Q: The target is a flagellar FlbD family protein from Actinomycetota: MITVTRRNGTTFALNPDLIERVEATPDTVVTLVSGTKYVVAESVDDIVAKVCHFRAAVLTASTSPHAAPAPPVRLHSISTTTER

The starting antibody Fv, numbered sequentially along each chain, is: VH: EVQLQESGPSLVKPSQTLSLTCSVTGDSVTSDIWSWIRKFPGNKLEYMGYISPEGSTNYHPSLKSRISITRDTSKNQYYLQLNSVTTEDTATYYCARQIGDYWGQGTSVTVSS VL: DIVLTQSPATLSVTPGDSVSLSCRASQSVYDQLHWYQQKSHESPRLLIKYAFALNSGIPSRFSGSGSGTDFTLSINSVETEDFGMYFCQQNFDQSYTFGGGTKLEIK

Structure prediction before any mutation:
């Protein structure tokens, strides 16, 4: 989740995976894949930076030595690669 | 370039109303959130409140009964009014845009008899 | 109100040292935490916005980290112009609360 600020100063958490596009007209408008639009106080660059930082944090957490993997389902798939 | 400048009296008597003006150039008072912040002796900052692009206001709960933030779009200015001041309102007052990417220079206000 | 607690209150260092300043929120503010520098007789200057993002014109020796309740401002190789007051501020709940500040001073 990233946080965004409405023009009236109130904040909410937004799932960045639902963002279709962000544009300045001249206000920053966040358009979701649903077609829902939010006018936000953050700049386009701020929203882009927040999304990038969120994605980087997810990647870092997935490689953390403190992350305990879920127990695997005991299914085996066999893959053979015979080409070069 | 965005510039903010505070103006108003440097001395106010107890029980009177403090009135300050922020003059904005390089941006519109209707285009963003515009804030008032003060710094007390002892380097403590207090966020006082803001006015939004739509004209709605939000105030610190401890000030809500005596604070008013307004604007004049034709002059591109916004205003602080603080009623019933006491010596505890002695501070440097700042205007700022949103999260403070631009600040005024500050104006020192003393509340004294 | 969300209370922001900054520590230490004063930090004495020699130029060239690397330092970390702490800001702790009484409840989660997510990434809505900003860092400011204020030198004597100057207005505050925004350093870091949204916990991590360097503001335009700020030297890369400044960095921010943390989320939720625990935040850190780091200065890699402190320079003489870096001495002064440092404040954190949150805008998650429209109270826009400031921390009490950390004074960075020459040893």
């Amino acid at each position: 989740m990233i946080t965004v600020t409405r023009r009236n100063g109130t904040t909410f958490a937004l799932n960045p995976d639902l963002i279709e596009r962000v544009e300045a007209t001249p206000d920053t408008v966040v358009t979701l894949v649903s077609g829902t639009k939010y006018v936000v106080a953050e700049s386009v660059d701020d929203i882009v930076a927040k999304v990038c930082h969120f994605r980087a944090a997810v990647l870092t957490a997935s490689t953390s030595p403190h992350a305990a993997p879920a127990p695997p389902v005991r299914l085996h798939s066999i893959s053979t690669t015979t080409e070069r | 370039e965005v510039q903010l400048q505070e103006s108003g009296p440097s001395l106010v008597k107890p029980s009177q109303t403090l009135s300050l003006t922020c003059s904005v150039t390089g941006d519109s008072v209707t285009s963003d959130i515009w804030s008032w912040i003060r710094k007390f002796p002892g380097n403590k900052l207090e966020y006082m409140g803001y006015i939004s692009p739509e004209g709605s206001t939000n105030y610190h709960p401890s000030l809500k009964s005596r604070i008013s933030i307004t604007r004049d779009t034709s002059k591109n200015q916004y205003y602080l009014q603080l009623n019933s001041v006491t010596t505890e309102d002695t501070a440097t007052y700042y205007c700022a845009r949103q999260i403070g990417d631009y600040w005024g220079q500050g104006t020192s206000v003393t509340v004294s008899s | 109100d969300i209370v922001l607690t900054q520590s230490p209150a004063t930090l004495s260092v020699t130029p060239g040292d690397s330092v970390s300043l702490s800001c702790r929120a009484s409840q989660s503010v997510y990434d809505q935490l900003h860092w400011y520098q204020q030198k004597s007789h100057e207005s505050p200057r925004l350093l870091i916005k949204y916990a991590f993002a360097l503001n335009s014109g700020i030297p890369s020796r400044f960095s921010g980290s943390g989320s939720g309740t625990d935040f850190t401002l780091s200065i890699n190789s402190v320079e003489t112009e870096d001495f002064g007051m440092y404040f954190c501020q949150q805008n998650f709940d429209q109270s826009y609360t400031f921390g009490g500040g950390t004074k960075l001073e020459i040893k």

A: All structures and binding effects discussed here are predicted, not measured.

Q: Light-chain Phe52 rests against target Ala49, Lys50 and His53, while light-chain Gln94 contacts target Gly9 and Thr10. What does Phe52→Leu/Gln94→Asn do?

A: The predicted effect is strongly negative, with no reliable binding pose. The smaller side chains may fall short of their partners.

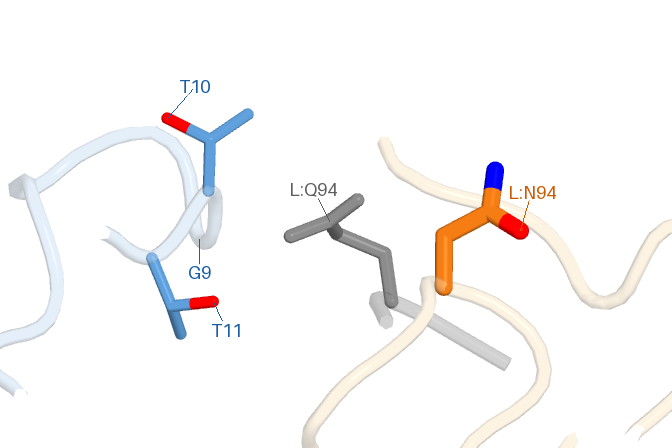
Light-chain Gln94→Asn is overlaid on the earlier pose, old side chain gray, new orange, and target Gly9, Thr10 and Thr11 blue. The close-ups each come from a single predicted structure, whose polar contacts are dashed; the discussion ignores those that don't recur across predictions.

Q: What about heavy-chain Tyr50→Val/Glu54→Thr with light-chain Asp31→Phe? Tyr50 hydrogen-bonds to target Asn8, while Glu54 and Asp31 form salt bridges with target Arg7 and Lys50, respectively.

A: Strongly negative, by prediction, and the pose is uncertain. Removing these polar groups together is a plausible cause.

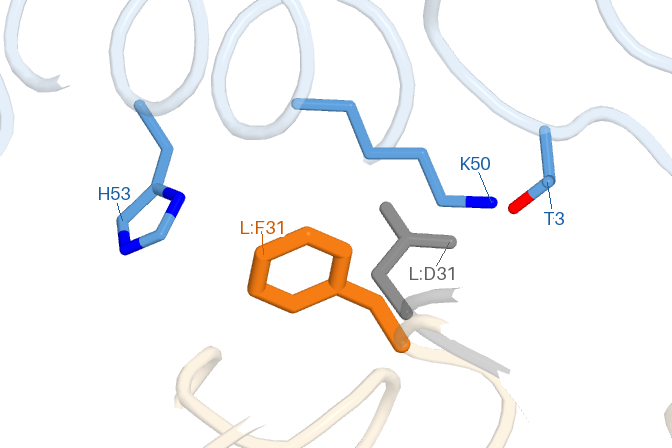
Light-chain Asp31→Phe appears with target Thr3, Lys50 and His53.

Q: Heavy-chain Ile33 grazes the target from Arg6 to Gly9. How does Ile33→Ser fare with light-chain Phe52→Trp, beside target His53?

A: The predicted effect is very negative. No dependable complex emerges, and either edit could be responsible.

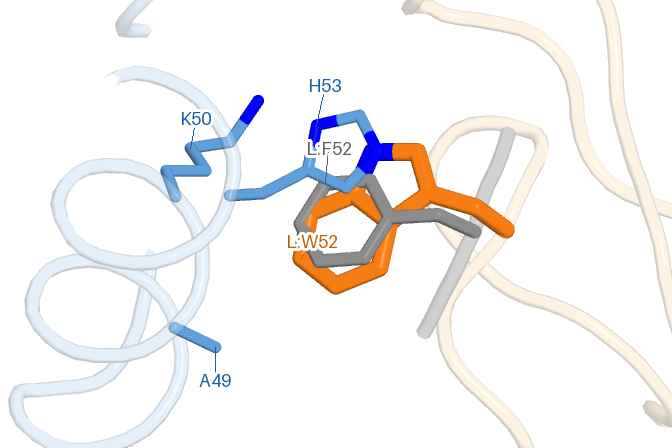
Light-chain Phe52→Trp faces target Ala49, Lys50 and His53.

Q: And light-chain Phe52→Asp/Tyr96→Gly? Phe52 lies on the target's helix, and Tyr96 brushes target Gly9.

A: This step has a large negative predicted effect, leaving the pose unresolved. Losing both rings may remove useful packing surface.

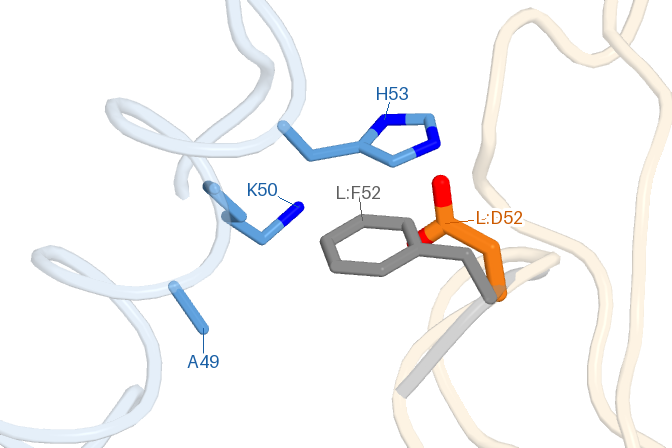
Light-chain Phe52→Asp is overlaid near target Ala49, Lys50 and His53.

Q: Light-chain Asp31 contacts target Thr3 and Lys50, and light-chain Phe92 hydrogen-bonds through its backbone to target Thr11. What follows from Asp31→Glu/Phe92→Leu?

A: A strongly negative predicted effect, without a trustworthy pose. Preserving charge and hydrophobicity is apparently not enough.

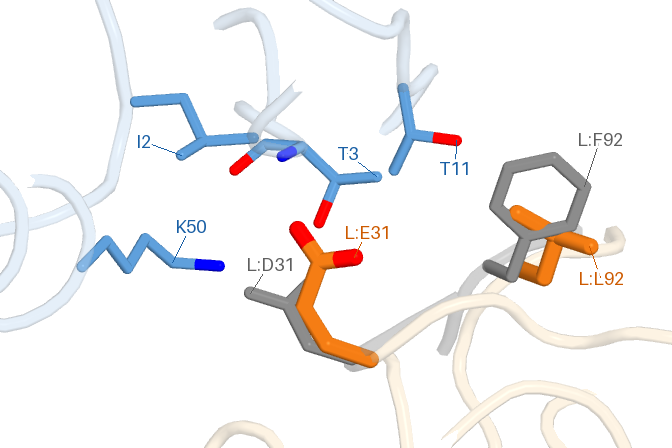
Light-chain Asp31→Glu/Phe92→Leu is overlaid near target Thr3, Thr11 and Lys50.

Q: Heavy-chain Ser52 sits against target Asn8. What does Ser52→Arg do alone?

A: Its predicted effect is negative. Arginine adds a hydrogen bond to Asn8's backbone, but heavy-chain Tyr50 stops packing there and heavy-chain Glu54 loses its salt bridge to target Arg7. A longer side chain may disturb its neighbours.

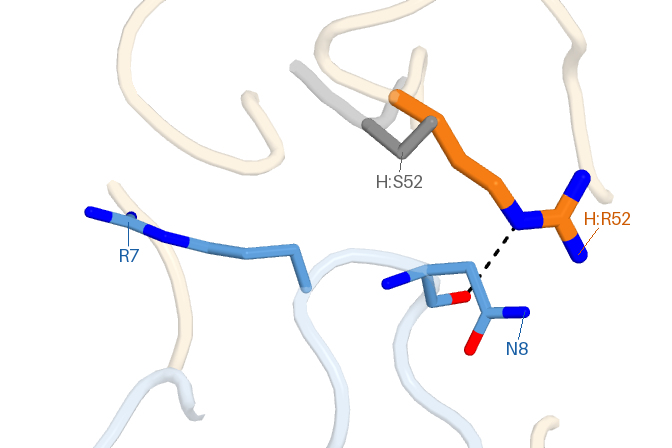
Heavy-chain Ser52→Arg appears beside target Arg7 and Asn8.

Q: How about heavy-chain Ser31→Ala with light-chain Phe92→Ile/Tyr96→Phe? Ser31 and Tyr96 skim target Arg7 and Gly9, respectively, and Phe92 bonds to target Thr11.

A: The predicted effect is about neutral, so the starting antibody remains the working design. Ile92 keeps the bond, which uses its backbone. Light-chain Gln32 gains a hydrogen bond to target Lys50, perhaps offsetting a lost salt bridge to Arg7 and lost packing on target Thr3.

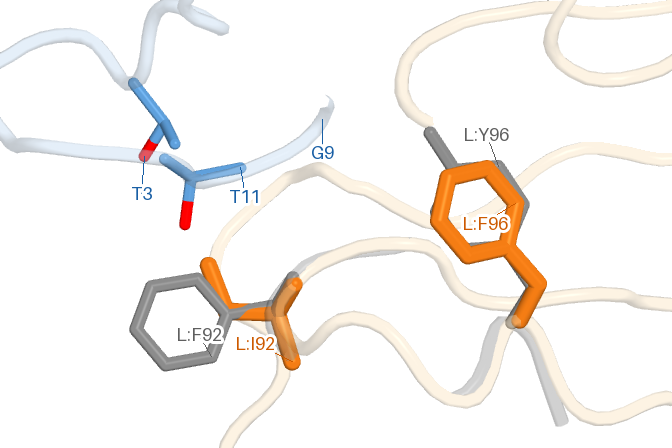
Light-chain Phe92→Ile/Tyr96→Phe is shown with target Thr3, Gly9 and Thr11.

Q: Heavy-chain Ile33 lies near target Arg7, heavy-chain Glu54 pairs with it, and light-chain Gln32 touches target Thr3. What of Ile33→Ser/Glu54→Tyr with Gln32→Asn?

A: The prediction is sharply negative, with no credible pose. Tyrosine cannot replace the salt bridge, though the other edits may also matter.

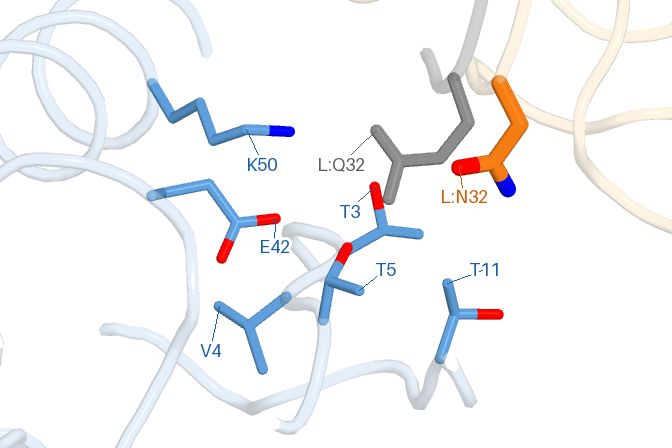
Light-chain Gln32→Asn is overlaid among target Thr3, Thr5, Thr11 and Lys50.

Q: What about heavy-chain Ile33→Tyr alone, where isoleucine just reaches the target's Arg7 loop?

A: The predicted effect is strongly negative, and the antibody cannot be placed reliably. Isoleucine's faint contacts do not explain this; its particular shape may support the binding loops.

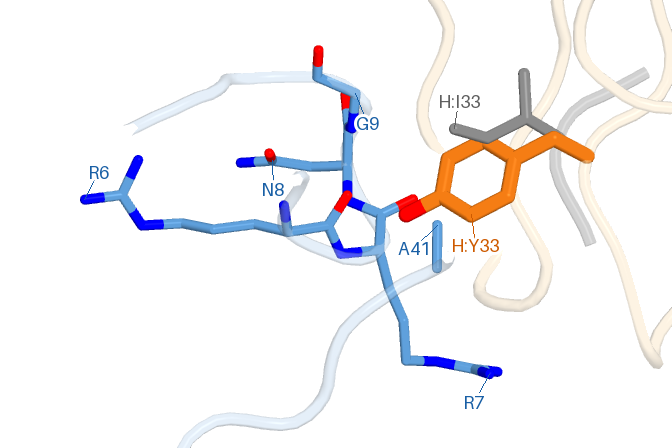
Heavy-chain Ile33→Tyr is overlaid near target Arg7, Asn8 and Gly9.

Q: Consider heavy-chain Tyr50→Ser with light-chain Tyr50→Glu/Gln94→Thr. The heavy-chain tyrosine and Gln94 contact target Gly9; the light-chain tyrosine covers target Glu42, Asp46 and Lys50.

A: The predicted effect is heavily negative, with no settled pose. Both rings disappear, and the target's nearby acids might repel the glutamate.

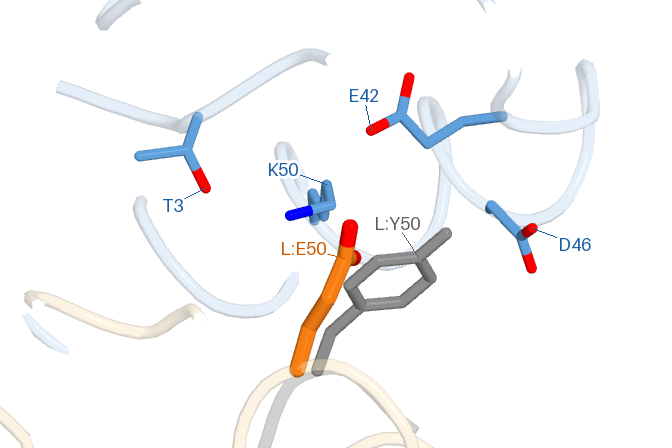
Light-chain Tyr50→Glu is overlaid near target Glu42, Asp46 and Lys50.

Q: And heavy-chain Ile33→Leu with light-chain Gln32→Met/Phe92→Tyr? The old residues respectively brush the target's Arg7 loop, touch its Thr3 and bond to its Thr11.

A: Together their predicted effect is strongly negative. The pose is too uncertain for contacts to explain why.

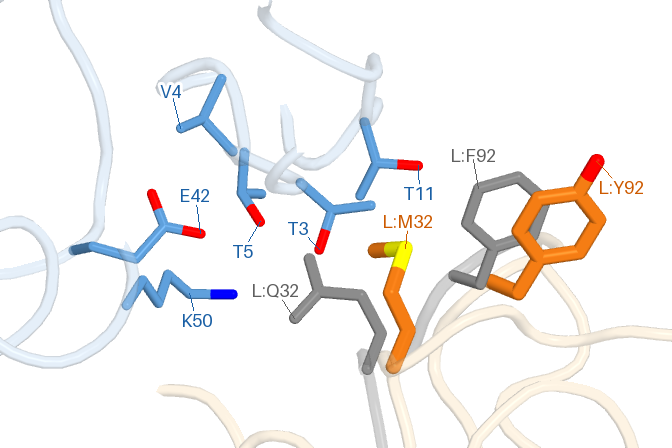
Light-chain Gln32→Met/Phe92→Tyr is overlaid near target Thr3, Thr5 and Thr11.

Q: Heavy-chain Tyr50 and Gln98 hydrogen-bond to the target backbone at Asn8 and Ala41, respectively. What about Tyr50→Gln/Gln98→Phe with light-chain Gln32→Glu, beside target Thr3?

A: A large negative effect is predicted, without a convincing pose. Disrupted hydrogen bonds or added negative charge near target Glu42 could contribute.

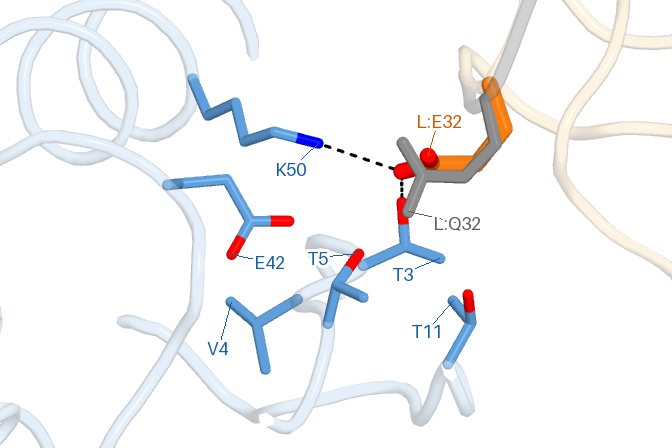
Light-chain Gln32→Glu appears with target Thr3, Glu42 and Lys50.

Q: What does heavy-chain Thr30→Glu/Glu54→Asp do with light-chain Phe52→His? Thr30 grazes target Arg7, Glu54 pairs with it, and Phe52 meets the target's helix.

A: The predicted effect is negative, and the pose changes. Asp54 pairs with target Arg6 and touches target Tyr38, while Glu30 and His52 make no lasting contact. The original anchors may be weakened.

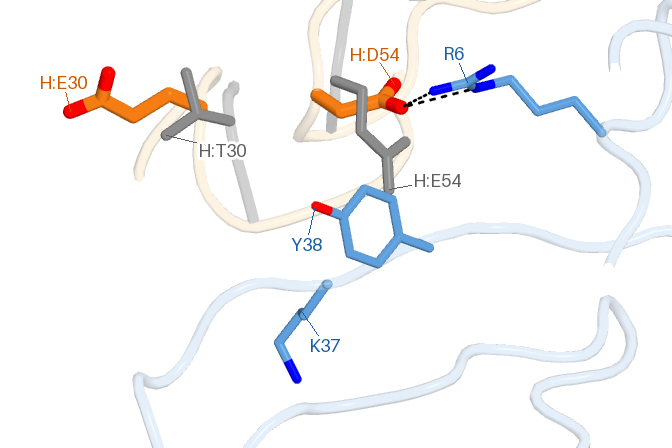
Heavy-chain Thr30→Glu/Glu54→Asp appears near target Arg6, Lys37 and Tyr38, with the old binder overlaid on the new pose.

Q: Heavy-chain Ser52 and Pro53 lean on target Asn8 and Arg7, respectively. How does Ser52→Glu/Pro53→Glu fare?

A: It comes out negative in prediction. Glu53 gains a salt bridge to Arg7, but heavy-chain Glu54 loses its own. Glu53 also approaches target Asp27, so the exchange probably adds repulsion.

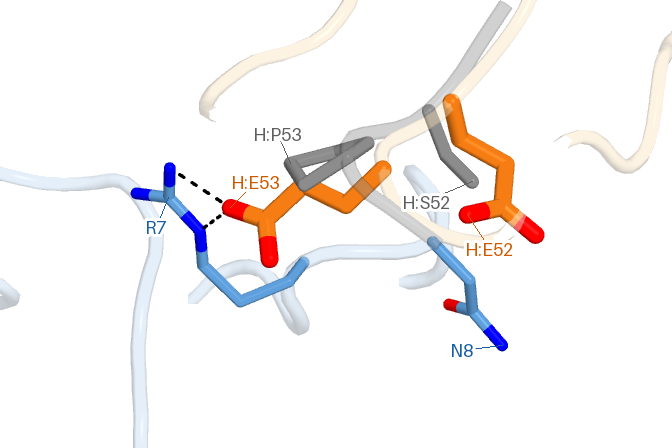
Heavy-chain Ser52→Glu/Pro53→Glu is drawn with target Arg7 and Asn8.

Q: Light-chain Tyr30 rests on target Thr3. What about Tyr30→Ser?

A: The predicted effect is positive, and Ser30 enters the working design. It hydrogen-bonds to Thr3 in place of light-chain Asp31. Light-chain Phe92 now touches Thr3, and light-chain Gln32 bonds to target Lys50. A small hydroxyl side chain seems to suit threonine while leaving its neighbours room.

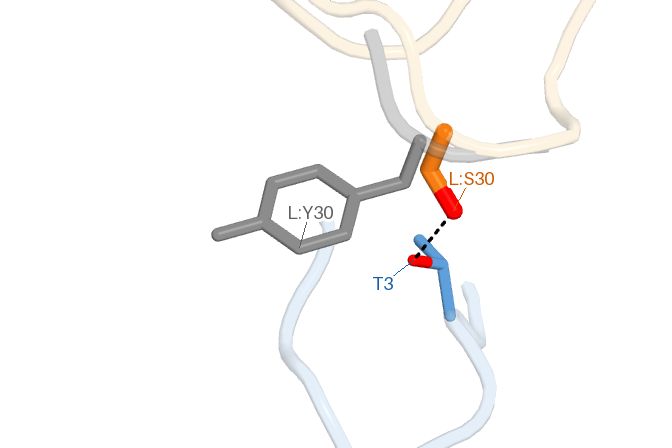
Light-chain Tyr30→Ser is shown beside target Thr3.

Q: Light-chain Ala53 has no consistent target contact, and light-chain Tyr96 skims target Gly9. What does Ala53→Ile/Tyr96→Arg do?

A: This step is predicted to be positive, and both edits carry forward. Ile53 packs against target Asp46 and Ala49, and Arg96 hydrogen-bonds to Gly9's backbone. Either gain might outweigh the hydrogen bonds lost by heavy-chain Gln98 and light-chain Gln32.

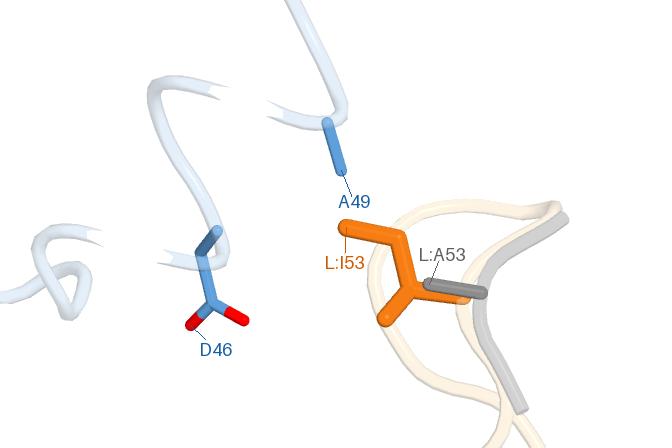
Light-chain Ala53→Ile faces target Asp46 and Ala49.

Q: And light-chain Gln32→Met/Phe92→Tyr/Ser95→Thr? Gln32 now touches target Thr3 and Thr11, Phe92 bonds to Thr11, and Ser95 has no stable contact.

A: The predicted effect is positive, so all three join the working design. Met32 and Tyr92 pack against Thr3, the backbone bond to Thr11 persists, and Thr95 stays unengaged. Light-chain Gln94 gains packing on target Thr10, though light-chain Arg96 loses its hydrogen bond. A closer fit to the target's strands may be the reason.

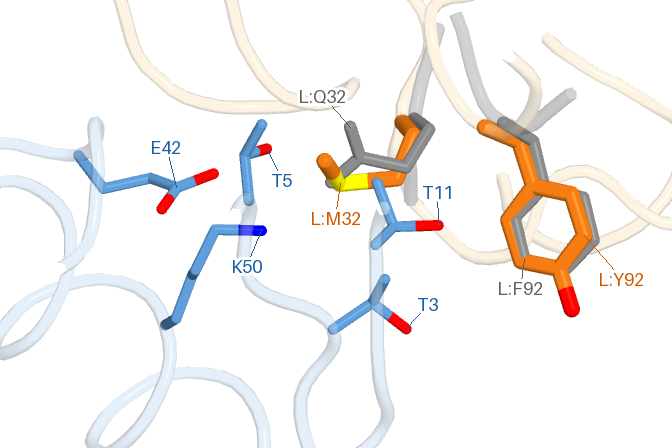
Light-chain Gln32→Met/Phe92→Tyr appears with target Thr3, Thr5 and Thr11.

Q: What about heavy-chain Ile33→Leu with light-chain Met32→Arg/Asn55→Gly? Ile33 grazes the target's Arg7 loop, Met32 touches target Thr3, and Asn55 has no regular partner.

A: The predicted effect is strongly negative, so the working design stands. Leu33 packs against target Gly9. Arg32 bonds to target Thr3, Thr5 and Thr11 and pairs with Glu42, but nears the target's positive Lys50, while light-chain Ser30, Tyr50 and Tyr92 lose contacts. Repulsion and crowding may contribute. Leu33 is also suspect, having accompanied Met32 and Tyr92 when they fared badly, albeit in a different background.

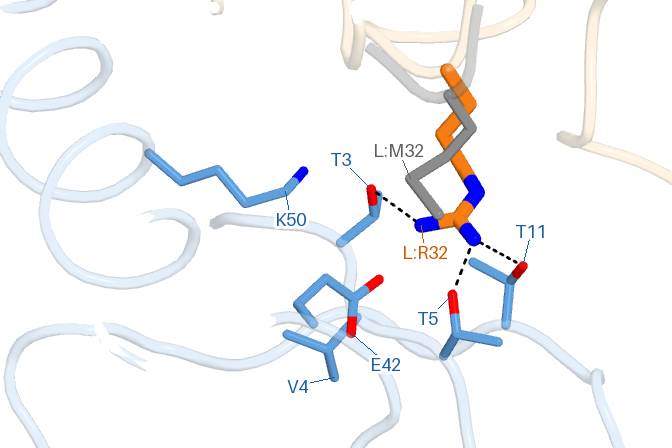
Light-chain Met32→Arg is drawn among target Thr3, Thr5, Thr11, Glu42 and Lys50.

Q: Which design is best overall?

A: The one carrying light-chain Tyr30→Ser/Gln32→Met/Ala53→Ile/Phe92→Tyr/Ser95→Thr/Tyr96→Arg. Its interface is confidently modelled, and the predicted effect relative to the start is strongly positive: VH: EVQLQESGPSLVKPSQTLSLTCSVTGDSVTSDIWSWIRKFPGNKLEYMGYISPEGSTNYHPSLKSRISITRDTSKNQYYLQLNSVTTEDTATYYCARQIGDYWGQGTSVTVSS VL: DIVLTQSPATLSVTPGDSVSLSCRASQSVSDMLHWYQQKSHESPRLLIKYAFILNSGIPSRFSGSGSGTDFTLSINSVETEDFGMYFCQQNYDQTRTFGGGTKLEIK

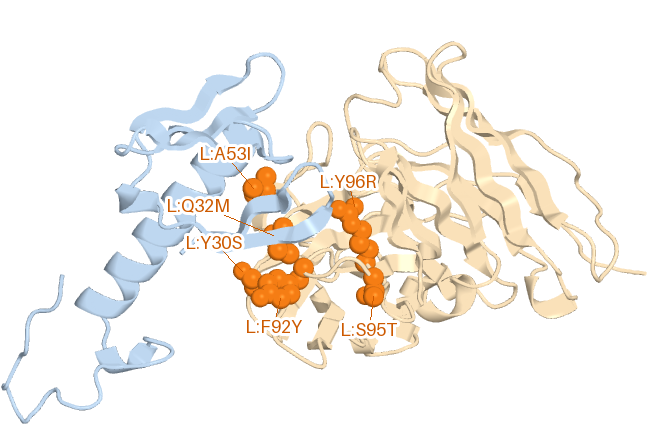
The final complex shows the target in pale blue, the binder in pale orange and the changed side chains as orange spheres.

Q: What does this target want from a binder?

A: Around the target's Arg7 loop, the predictions favor heavy-chain aromatic Tyr50, compact Ser52 and Pro53, and acidic Glu54. Along its helix, they favor light-chain Tyr50, Phe52 and Ile53 for packing, with light-chain Asp31 and Lys49 complementing target Lys50 and Asp46. Its threonine-rich strands suit light-chain Ser30's small hydroxyl and uncharged packing from light-chain Met32, Tyr92 and Gln94. Of the retained edits, only Ser30 shows a predicted benefit in isolation.

The predictions disfavor long, charged side chains at heavy-chain position 52, and new salt bridges that bring like charges together. They also favor keeping heavy-chain Ile33 and light-chain Phe52: every variant replacing either fares worse, though usually alongside other edits.